# Fitting a nanobody to a Corynebacterium YPDG domain

How does a binder grip a surface made largely of charged side chains, threonines, prolines and glycines? Water competes for every polar group, and the nonpolar patches are small. This site on a YPDG domain-containing protein from Corynebacterium poses that problem to a nanobody. All structures and binding outcomes here are computed predictions, not measurements.

Target: AAQNDEFEPEYGDGNGKPGEDVTVPAPTFKDKDGKETKAPEGTKFTPGEGAPEGVKVDKTTGEITVPVPEGAKPGDKITVPVDVTYPDGTKDTVDVTVTV

Starting nanobody: EVQLVESGGGLVQPGRSLTLSCAASGFTFDDNLMGWYRQAPGKQRELVAAIVGVYPHYADSVKGRFTISRDNAKNSIYLQMNSLRPEDTALYYCAAIDFDKPRGKEYWGQGTQVTVSS

A model of the two together, with the target as the first chain:
């Protein structure tokens, strides 16, 4: 079976203030039964299509750094798509939300 | 410019072996994905084997028969194909994913034909 069908990445949400960088911790993974598991060795993480400028994603851990614009207002939401690519070349995309 | 150049394909009898090679230029392996995919006539392209760093992954249909390897000094990957079967007949592509690019940039070679027939 394709690895993107066997694994489900999950991120928590982020919160931050205008002008600061928000760190969103590395994702956890679930198997098809919803049980916690580890990603296959060699899994990689990249910003997905539409990711805001300046977002950094650690290729190996999946940890995200999100710069919050200085002009952001309380309640604004920053959506960061993250692509998770498994060793078999299949991919999951997860949207992560940072609230100002 | 990234180029991936495959070689080593050919016509062989069932049960024999072939080694495919893929030389990369304009691209360094690092922790990027390198792999072999194949497409038989009338079928969808499928993964055969991939390697990320030191971690290989194989399709179930080739486990125990095929071995992927990499030589960072030669910027090349190889596919050792043993105990070949007629079902392995396909155009074999070298592929790479560059994780230093947003969304992961994919690169593909032109393919090398492997035909397994009596």
């Amino acid at each position: 079976a394709a690895q993107n069908d066997e694994f489900e990445p999950e991120y928590g949400d982020g919160n931050g203030k205008p002008g600061e960088d928000v760190t969103v911790p590395a994702p956890t993974f679930k198997d098809k039964d919803g049980k916690e598991t580890k990603a296959p060795e060699g899994t990689k993480f990249t910003p997905g299509e539409g990711a805001p400028e300046g977002v950094k994603v650690d290729k190996t851990t999946g940890e995200i750094t999100v710069p919050v614009p200085e002009g952001a207002k309380p309640g604004d939401k920053i959506t960061v798509p993250v692509d998770v690519t498994y060793p078999d070349g299949t991919k999951d995309t997860v949207d992560v939300t940072v609230t100002v | 410019e990234v180029q991936l150049v495959e070689s080593g394909g050919g016509l062989v009898q069932p049960g024999r072996s072939l080694t495919l090679s893929c030389a990369a230029s304009g691209f360094t392996f690092d922790d990027n994905l390198m792999g072999w995919y194949r497409q038989a006539p009338g079928k969808q392209r499928e993964l055969v084997a991939a390697i990320v760093g030191v971690y290989p992954h194989y399709a179930d249909s080739v486990k125990g028969r095929f071995t992927i390897s990499r030589d960072n000094a030669k910027n090349s990957i190889y596919l050792q194909m043993n105990s070949l079967r007629p079902e392995d007949t396909a155009l074999y592509y070298c592929a790479a994913i560059d994780f230093d690019k947003p969304r992961g940039k994919e690169y593909w070679g032109q393919g090398t034909q492997v035909t397994v027939s009596s």

Numbering runs sequentially along each chain and follows no antibody scheme. Every replacement is made in the binder, and each variant is compared with its parent, the best design so far.

## V52S

Q: Binder V52, in CDR2, rests against target G42 and K44. What's the binding verdict on V52S?

A: Indifferent: no real change is predicted, and the parent stays. Serine keeps touching G42 and hydrogen-bonds to its backbone, which may offset losing K44.

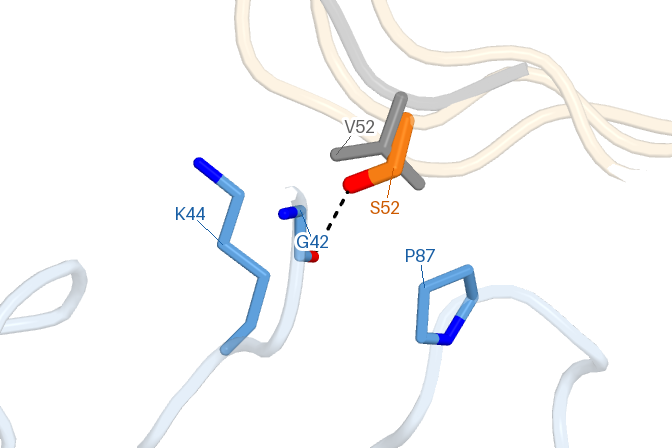
V52S is shown with the old side chain gray, the new one orange, and target G42, K44 and P87 blue. In every panel, a dashed line is a polar contact in that particular model; some don't hold up in repeat predictions, and the text doesn't count them.

## L33F/V52P

Q: Binder L33, in CDR1, touches target P87, while V52 meets target G42 and K44. How should L33F/V52P bind relative to the parent?

A: Binding is likely greatly impaired. The variant cannot be placed reliably on the target, so contacts offer no explanation, and neither replacement can be singled out.

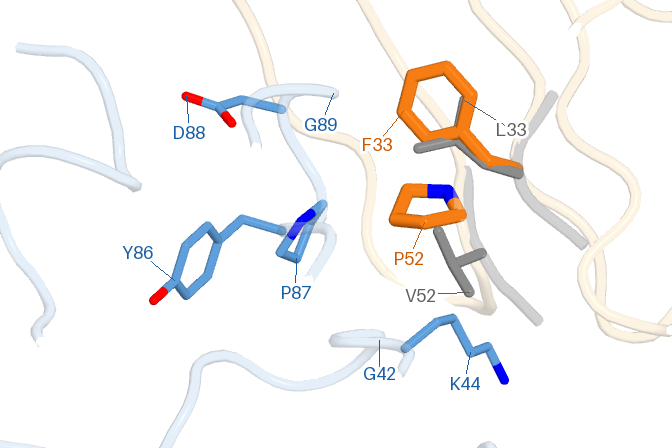
L33F/V52P is shown with target G42, K44 and Y86 through G89.

## Y55F

Q: Binder Y55, in CDR2, lies against target E41. Should I expect Y55F to boost binding?

A: No, expect no change, so the parent stays. Phenylalanine still meets E41, suggesting that the ring supplies what this parent needs.

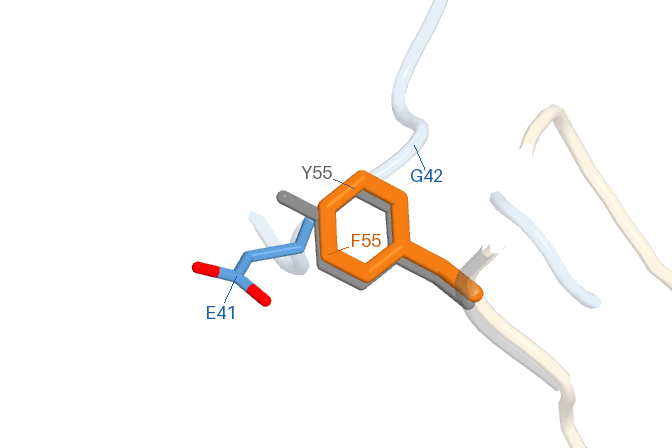
Y55F is shown beside target E41 and G42.

## V52T/F99I

Q: Binder V52 meets target G42 and K44, and F99, in CDR3, covers target strand residues K44, T46 and T85. Which word fits V52T/F99I's binding: stronger or weaker?

A: Weaker, by prediction. The modelled placement is too uncertain to reveal new contacts. Losing the broad aromatic ring could matter, but the two replacements cannot be separated.

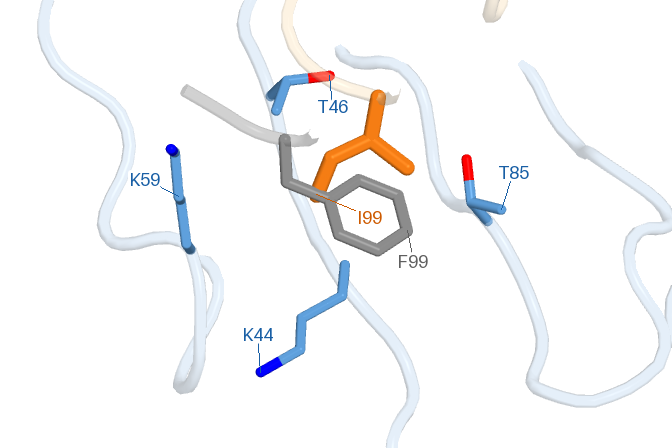
F99I is shown with target K44, T46, K59 and T85.

## L33W

Q: Binder L33 touches P87 in a target loop. Is the L33W variant predicted to be the better binder here?

A: Yes, predicted better, and it becomes the parent. Tryptophan keeps the P87 contact, reaches target G89 and hydrogen-bonds to the P87 backbone. An indole offers a broad face and an NH donor, which probably suits a loop presenting a proline ring and backbone carbonyls.

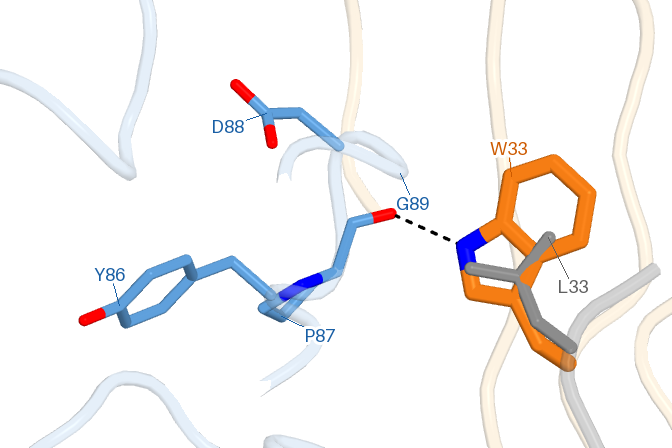
L33W is shown with target Y86, P87, D88 and G89.

## H57L

Q: Binder H57, in CDR2, sits against target P87 and D88. Is H57L deleterious to binding?

A: Yes, it is predicted to be deleterious. Leucine touches the same residues, so the contacts alone do not explain the decline. A polar ring may be a better neighbor for acidic D88.

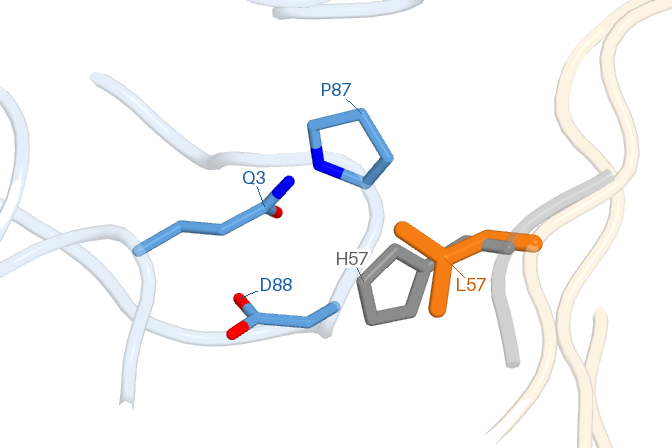
H57L is shown with target Q3, P87 and D88.

## N32D

Q: Binder N32, in CDR1, has no lasting contact with the target. What's the binding verdict on N32D?

A: Indifferent: computed binding hardly moves, and N32 stays. Aspartate forms a salt bridge with target K59, but the cost of drawing both charges away from water may cancel the gain.

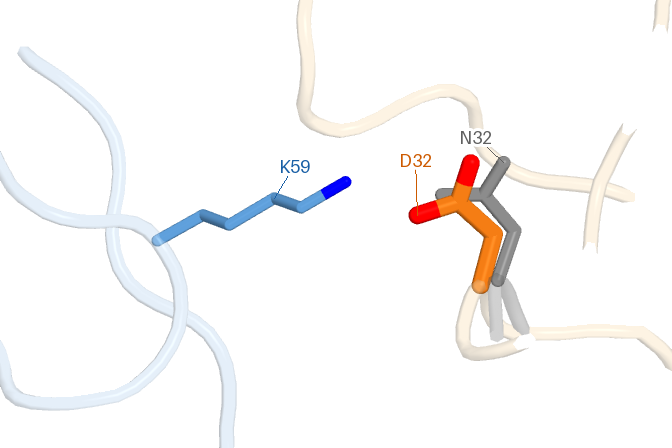
N32D is shown beside target K59.

## H57N

Q: Binder H57 contacts target P87 and D88. What is the expected binding outcome of H57N relative to the parent?

A: Likely impaired. Asparagine keeps D88 but loses P87, which binder V52 now touches. Since leucine also falls short, the position seems to favor histidine's combination of ring shape and polarity.

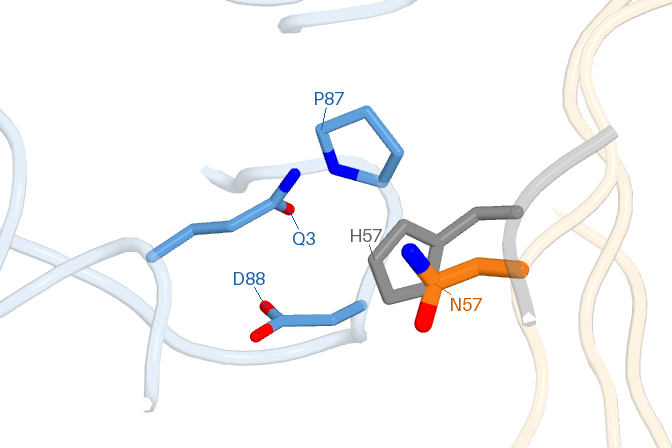
H57N is shown with target Q3, P87 and D88.

## K101A/P102F

Q: In the binder's CDR3, K101 grazes target T46, and P102 makes no consistent contact. Should I expect K101A/P102F to boost binding?

A: No, expect no change, and the parent stays. A101 has no regular partner, while F102 reaches target P47 and A51. Either that contact adds little here or losing the lysine offsets it.

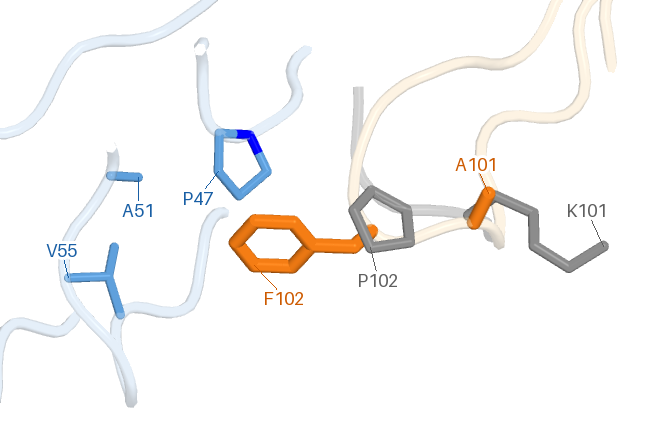
K101A/P102F is shown with target P47, A51 and V55.

## P102F/G104A

Q: Binder P102 lacks a steady partner, and G104, also in CDR3, only brushes target T46. Is P102F/G104A's binding stronger or weaker?

A: Much stronger, by prediction, and this becomes the parent, with L33W retained. F102 lies against target P47 and A51, and A104 settles onto T46. Binder F99 gains a backbone hydrogen bond to target K59. Binder R103 gains a hydrogen bond to the P47 backbone but loses a salt bridge with target E49.

Alanine may fill a small gap and steady the loop that presents the new ring. Neither replacement is tested alone, so the credit belongs to the pair.

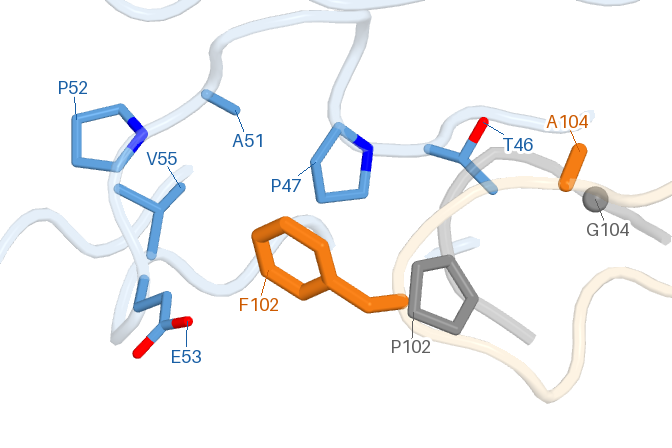
P102F/G104A is shown with target T46, P47, A51 and V55.

## W33Y

Q: Binder W33 touches target P87 and G89 and hydrogen-bonds to the P87 backbone. Is the W33Y variant predicted to be the better binder?

A: No, predicted worse. Tyrosine keeps only G89, and binder F99 loses its packing and hydrogen bond with target K59. Tyrosine apparently cannot place its ring and donor as the indole does.

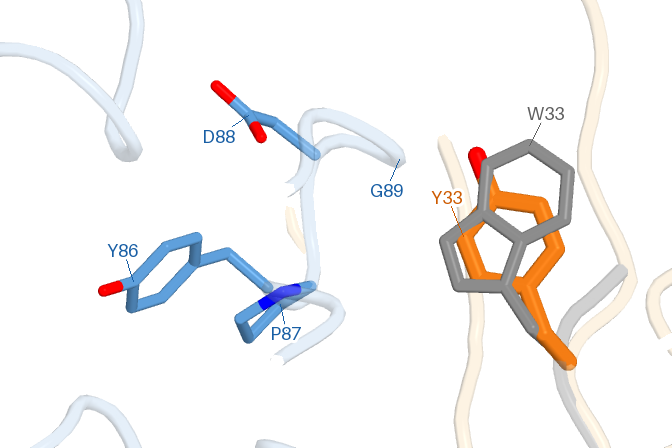
W33Y is shown with target Y86 through G89.

## W33M/Y55F

Q: Binder W33 engages target P87 and G89, and in this parent Y55 both touches and hydrogen-bonds to target E41. Is W33M/Y55F deleterious to binding?

A: Yes, severely so in the prediction. M33 retains only G89, F55 meets E41 without the hydrogen bond, and binder F99 loses packing against target T46 and K59. Y55F was neutral earlier, but that parent lacked the E41 bond, so both replacements may contribute.

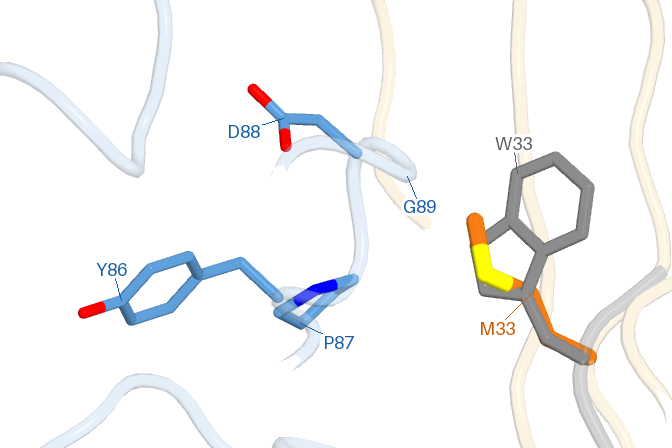
W33M is shown with target Y86 through G89.

## A50L/V52Q

Q: In the binder's CDR2, A50 just reaches target P87, and V52 rests on target G42 and K44. What's the binding verdict on A50L/V52Q?

A: Unfavorable: much weaker binding is predicted. L50 only skims target P87 through G89, and Q52 only skims G42 and K44. Binder W33 shifts toward target K44, T85 and Y86, losing G89 and its P87 hydrogen bond, while Y55 loses its bond to target E41. The added bulk probably displaces these neighbors.

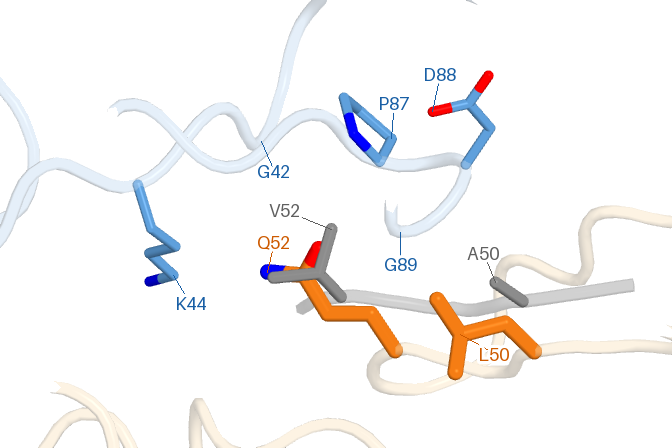
A50L/V52Q is shown with target G42, K44 and P87 through G89.

## F102Y

Q: Binder F102 lies against target P47 and A51. What binding outcome should F102Y have relative to the parent?

A: Likely impaired. Tyrosine keeps P47 and hydrogen-bonds to the backbones of target P52 and V55, but loses A51, while binder F99 loses target T46. Satisfying the hydroxyl may pull the ring from a better position.

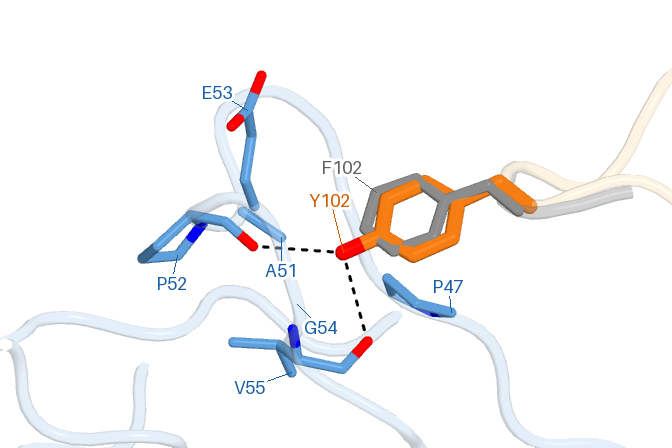
F102Y is shown with target P47 and A51 through V55.

## Y55F/F102D

Q: Binder Y55 hydrogen-bonds to target E41, and F102 covers target P47 and A51. Should I expect Y55F/F102D to boost binding?

A: No, expect a steep decline. F55 touches E41 without the bond, and D102 scarcely reaches P47. Binder D31 loses its salt bridge with target K44, and binder F99 and R103 lose hydrogen bonds to target K59 and P47, respectively. A carboxylate probably suits this nonpolar patch poorly, though Y55F may share the blame.

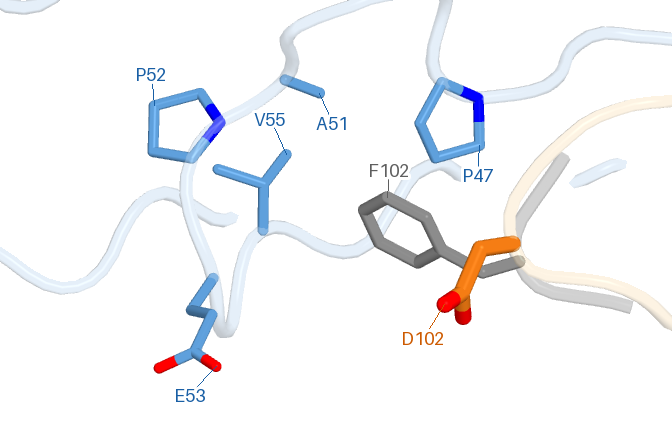
F102D is shown with target P47, A51, P52, E53 and V55.

## H57N/F102N

Q: Binder H57 meets target P87 and D88, and F102 meets target P47 and A51. Which describes H57N/F102N's binding: stronger or weaker?

A: Weaker, as modelled. N57 keeps only D88, and N102 makes glancing contact with target T46, P47 and V55. H57N alone hurt an earlier parent, so the cost of F102N is uncertain.

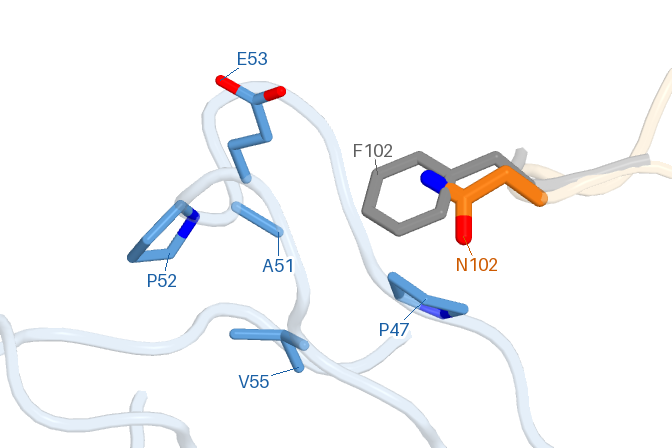
F102N is shown with target P47, A51 and V55.

## Y55H/F102Y

Q: Binder Y55 touches and hydrogen-bonds to target E41, while F102 rests on target P47 and A51. Is the Y55H/F102Y variant predicted to be the better binder?

A: No, predicted worse. Histidine preserves the E41 interactions, while Y102 again trades A51 for bonds to the backbones of target P52 and V55. The decline resembles that of F102Y alone, suggesting that Y55H matters little here.

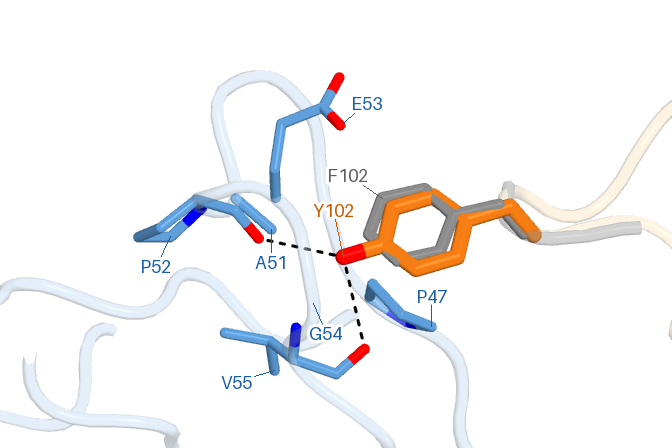
F102Y is shown with target P47, A51, P52 and V55.

## F99Q

Q: Binder F99 spans target K44, T46, K59 and T85, with a backbone hydrogen bond to K59. Is F99Q deleterious to binding?

A: Yes, a large loss is predicted. Glutamine keeps only K44 and T46. Binder R103 loses its hydrogen bond to target P47 and its salt bridge with target D83, although it also leaves the like-charged target K91. A flexible amide probably cannot cover the nonpolar parts of lysine and threonine as a phenyl ring does.

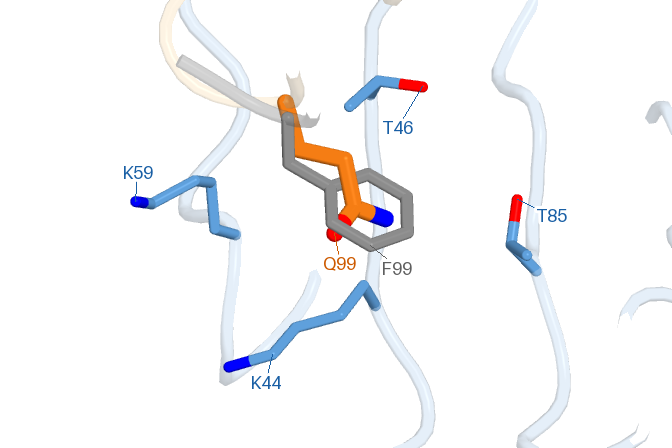
F99Q is shown with target K44, T46, K59 and T85.

## F99Y

Q: Binder F99 sits among target K44, T46, K59 and T85. What's the binding verdict on F99Y?

A: Unfavorable: much weaker binding is expected. Tyrosine also keeps only K44 and T46, and binder D31 loses its salt bridge with K44. The site may lack room or a partner for the hydroxyl, forcing the ring to shift.

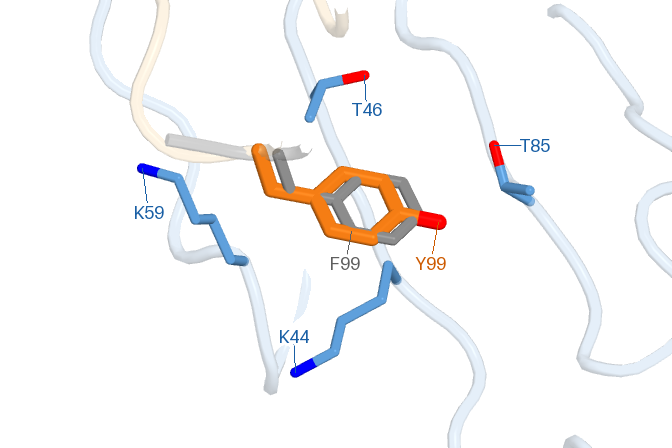
F99Y is shown with target K44, T46, K59 and T85.

## What this target wants from a binder

The best design is L33W/P102F/G104A. It is predicted to bind far better than the starting nanobody, and its interface is modelled with confidence.

Final nanobody: EVQLVESGGGLVQPGRSLTLSCAASGFTFDDNWMGWYRQAPGKQRELVAAIVGVYPHYADSVKGRFTISRDNAKNSIYLQMNSLRPEDTALYYCAAIDFDKFRAKEYWGQGTQVTVSS

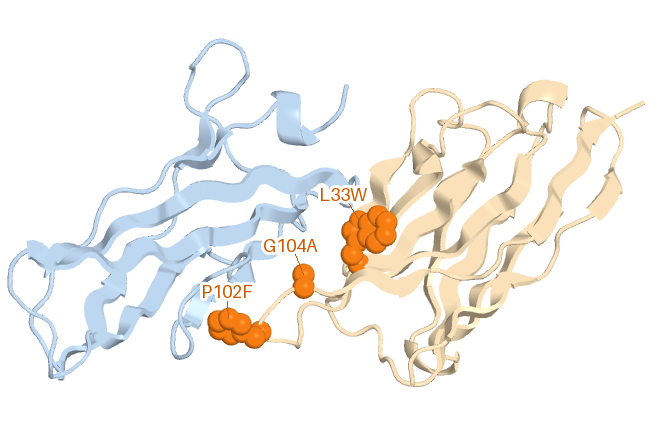
The final complex shows the target in pale blue and the binder in pale orange, with the L33W/P102F/G104A side chains as orange spheres.

The predictions favor well-fitted rings on the small nonpolar patches of this polar surface. Binder position 33 prefers tryptophan, which covers target P87 and G89 and bonds to the backbone. Position 99 prefers phenylalanine across target K44, T46, K59 and T85. Phenylalanine at 102, against target P47 and A51, is favored together with alanine at 104, against target T46.

Around these, the modelled interface keeps binder H57 beside target P87 and D88, a compact V52 against target G42 and K44, and a hydrogen-bonding ring at 55 facing target E41. Binder D31 and R103 form salt bridges with target K44 and D83, respectively.

The predictions argue against polar replacements at 99 or 102, even tyrosine, against leucine or asparagine at 57, and against enlarging 50 and 52 together. An extra hydrogen bond or salt bridge is not enough to improve predicted binding, especially when it comes at the cost of close nonpolar contact.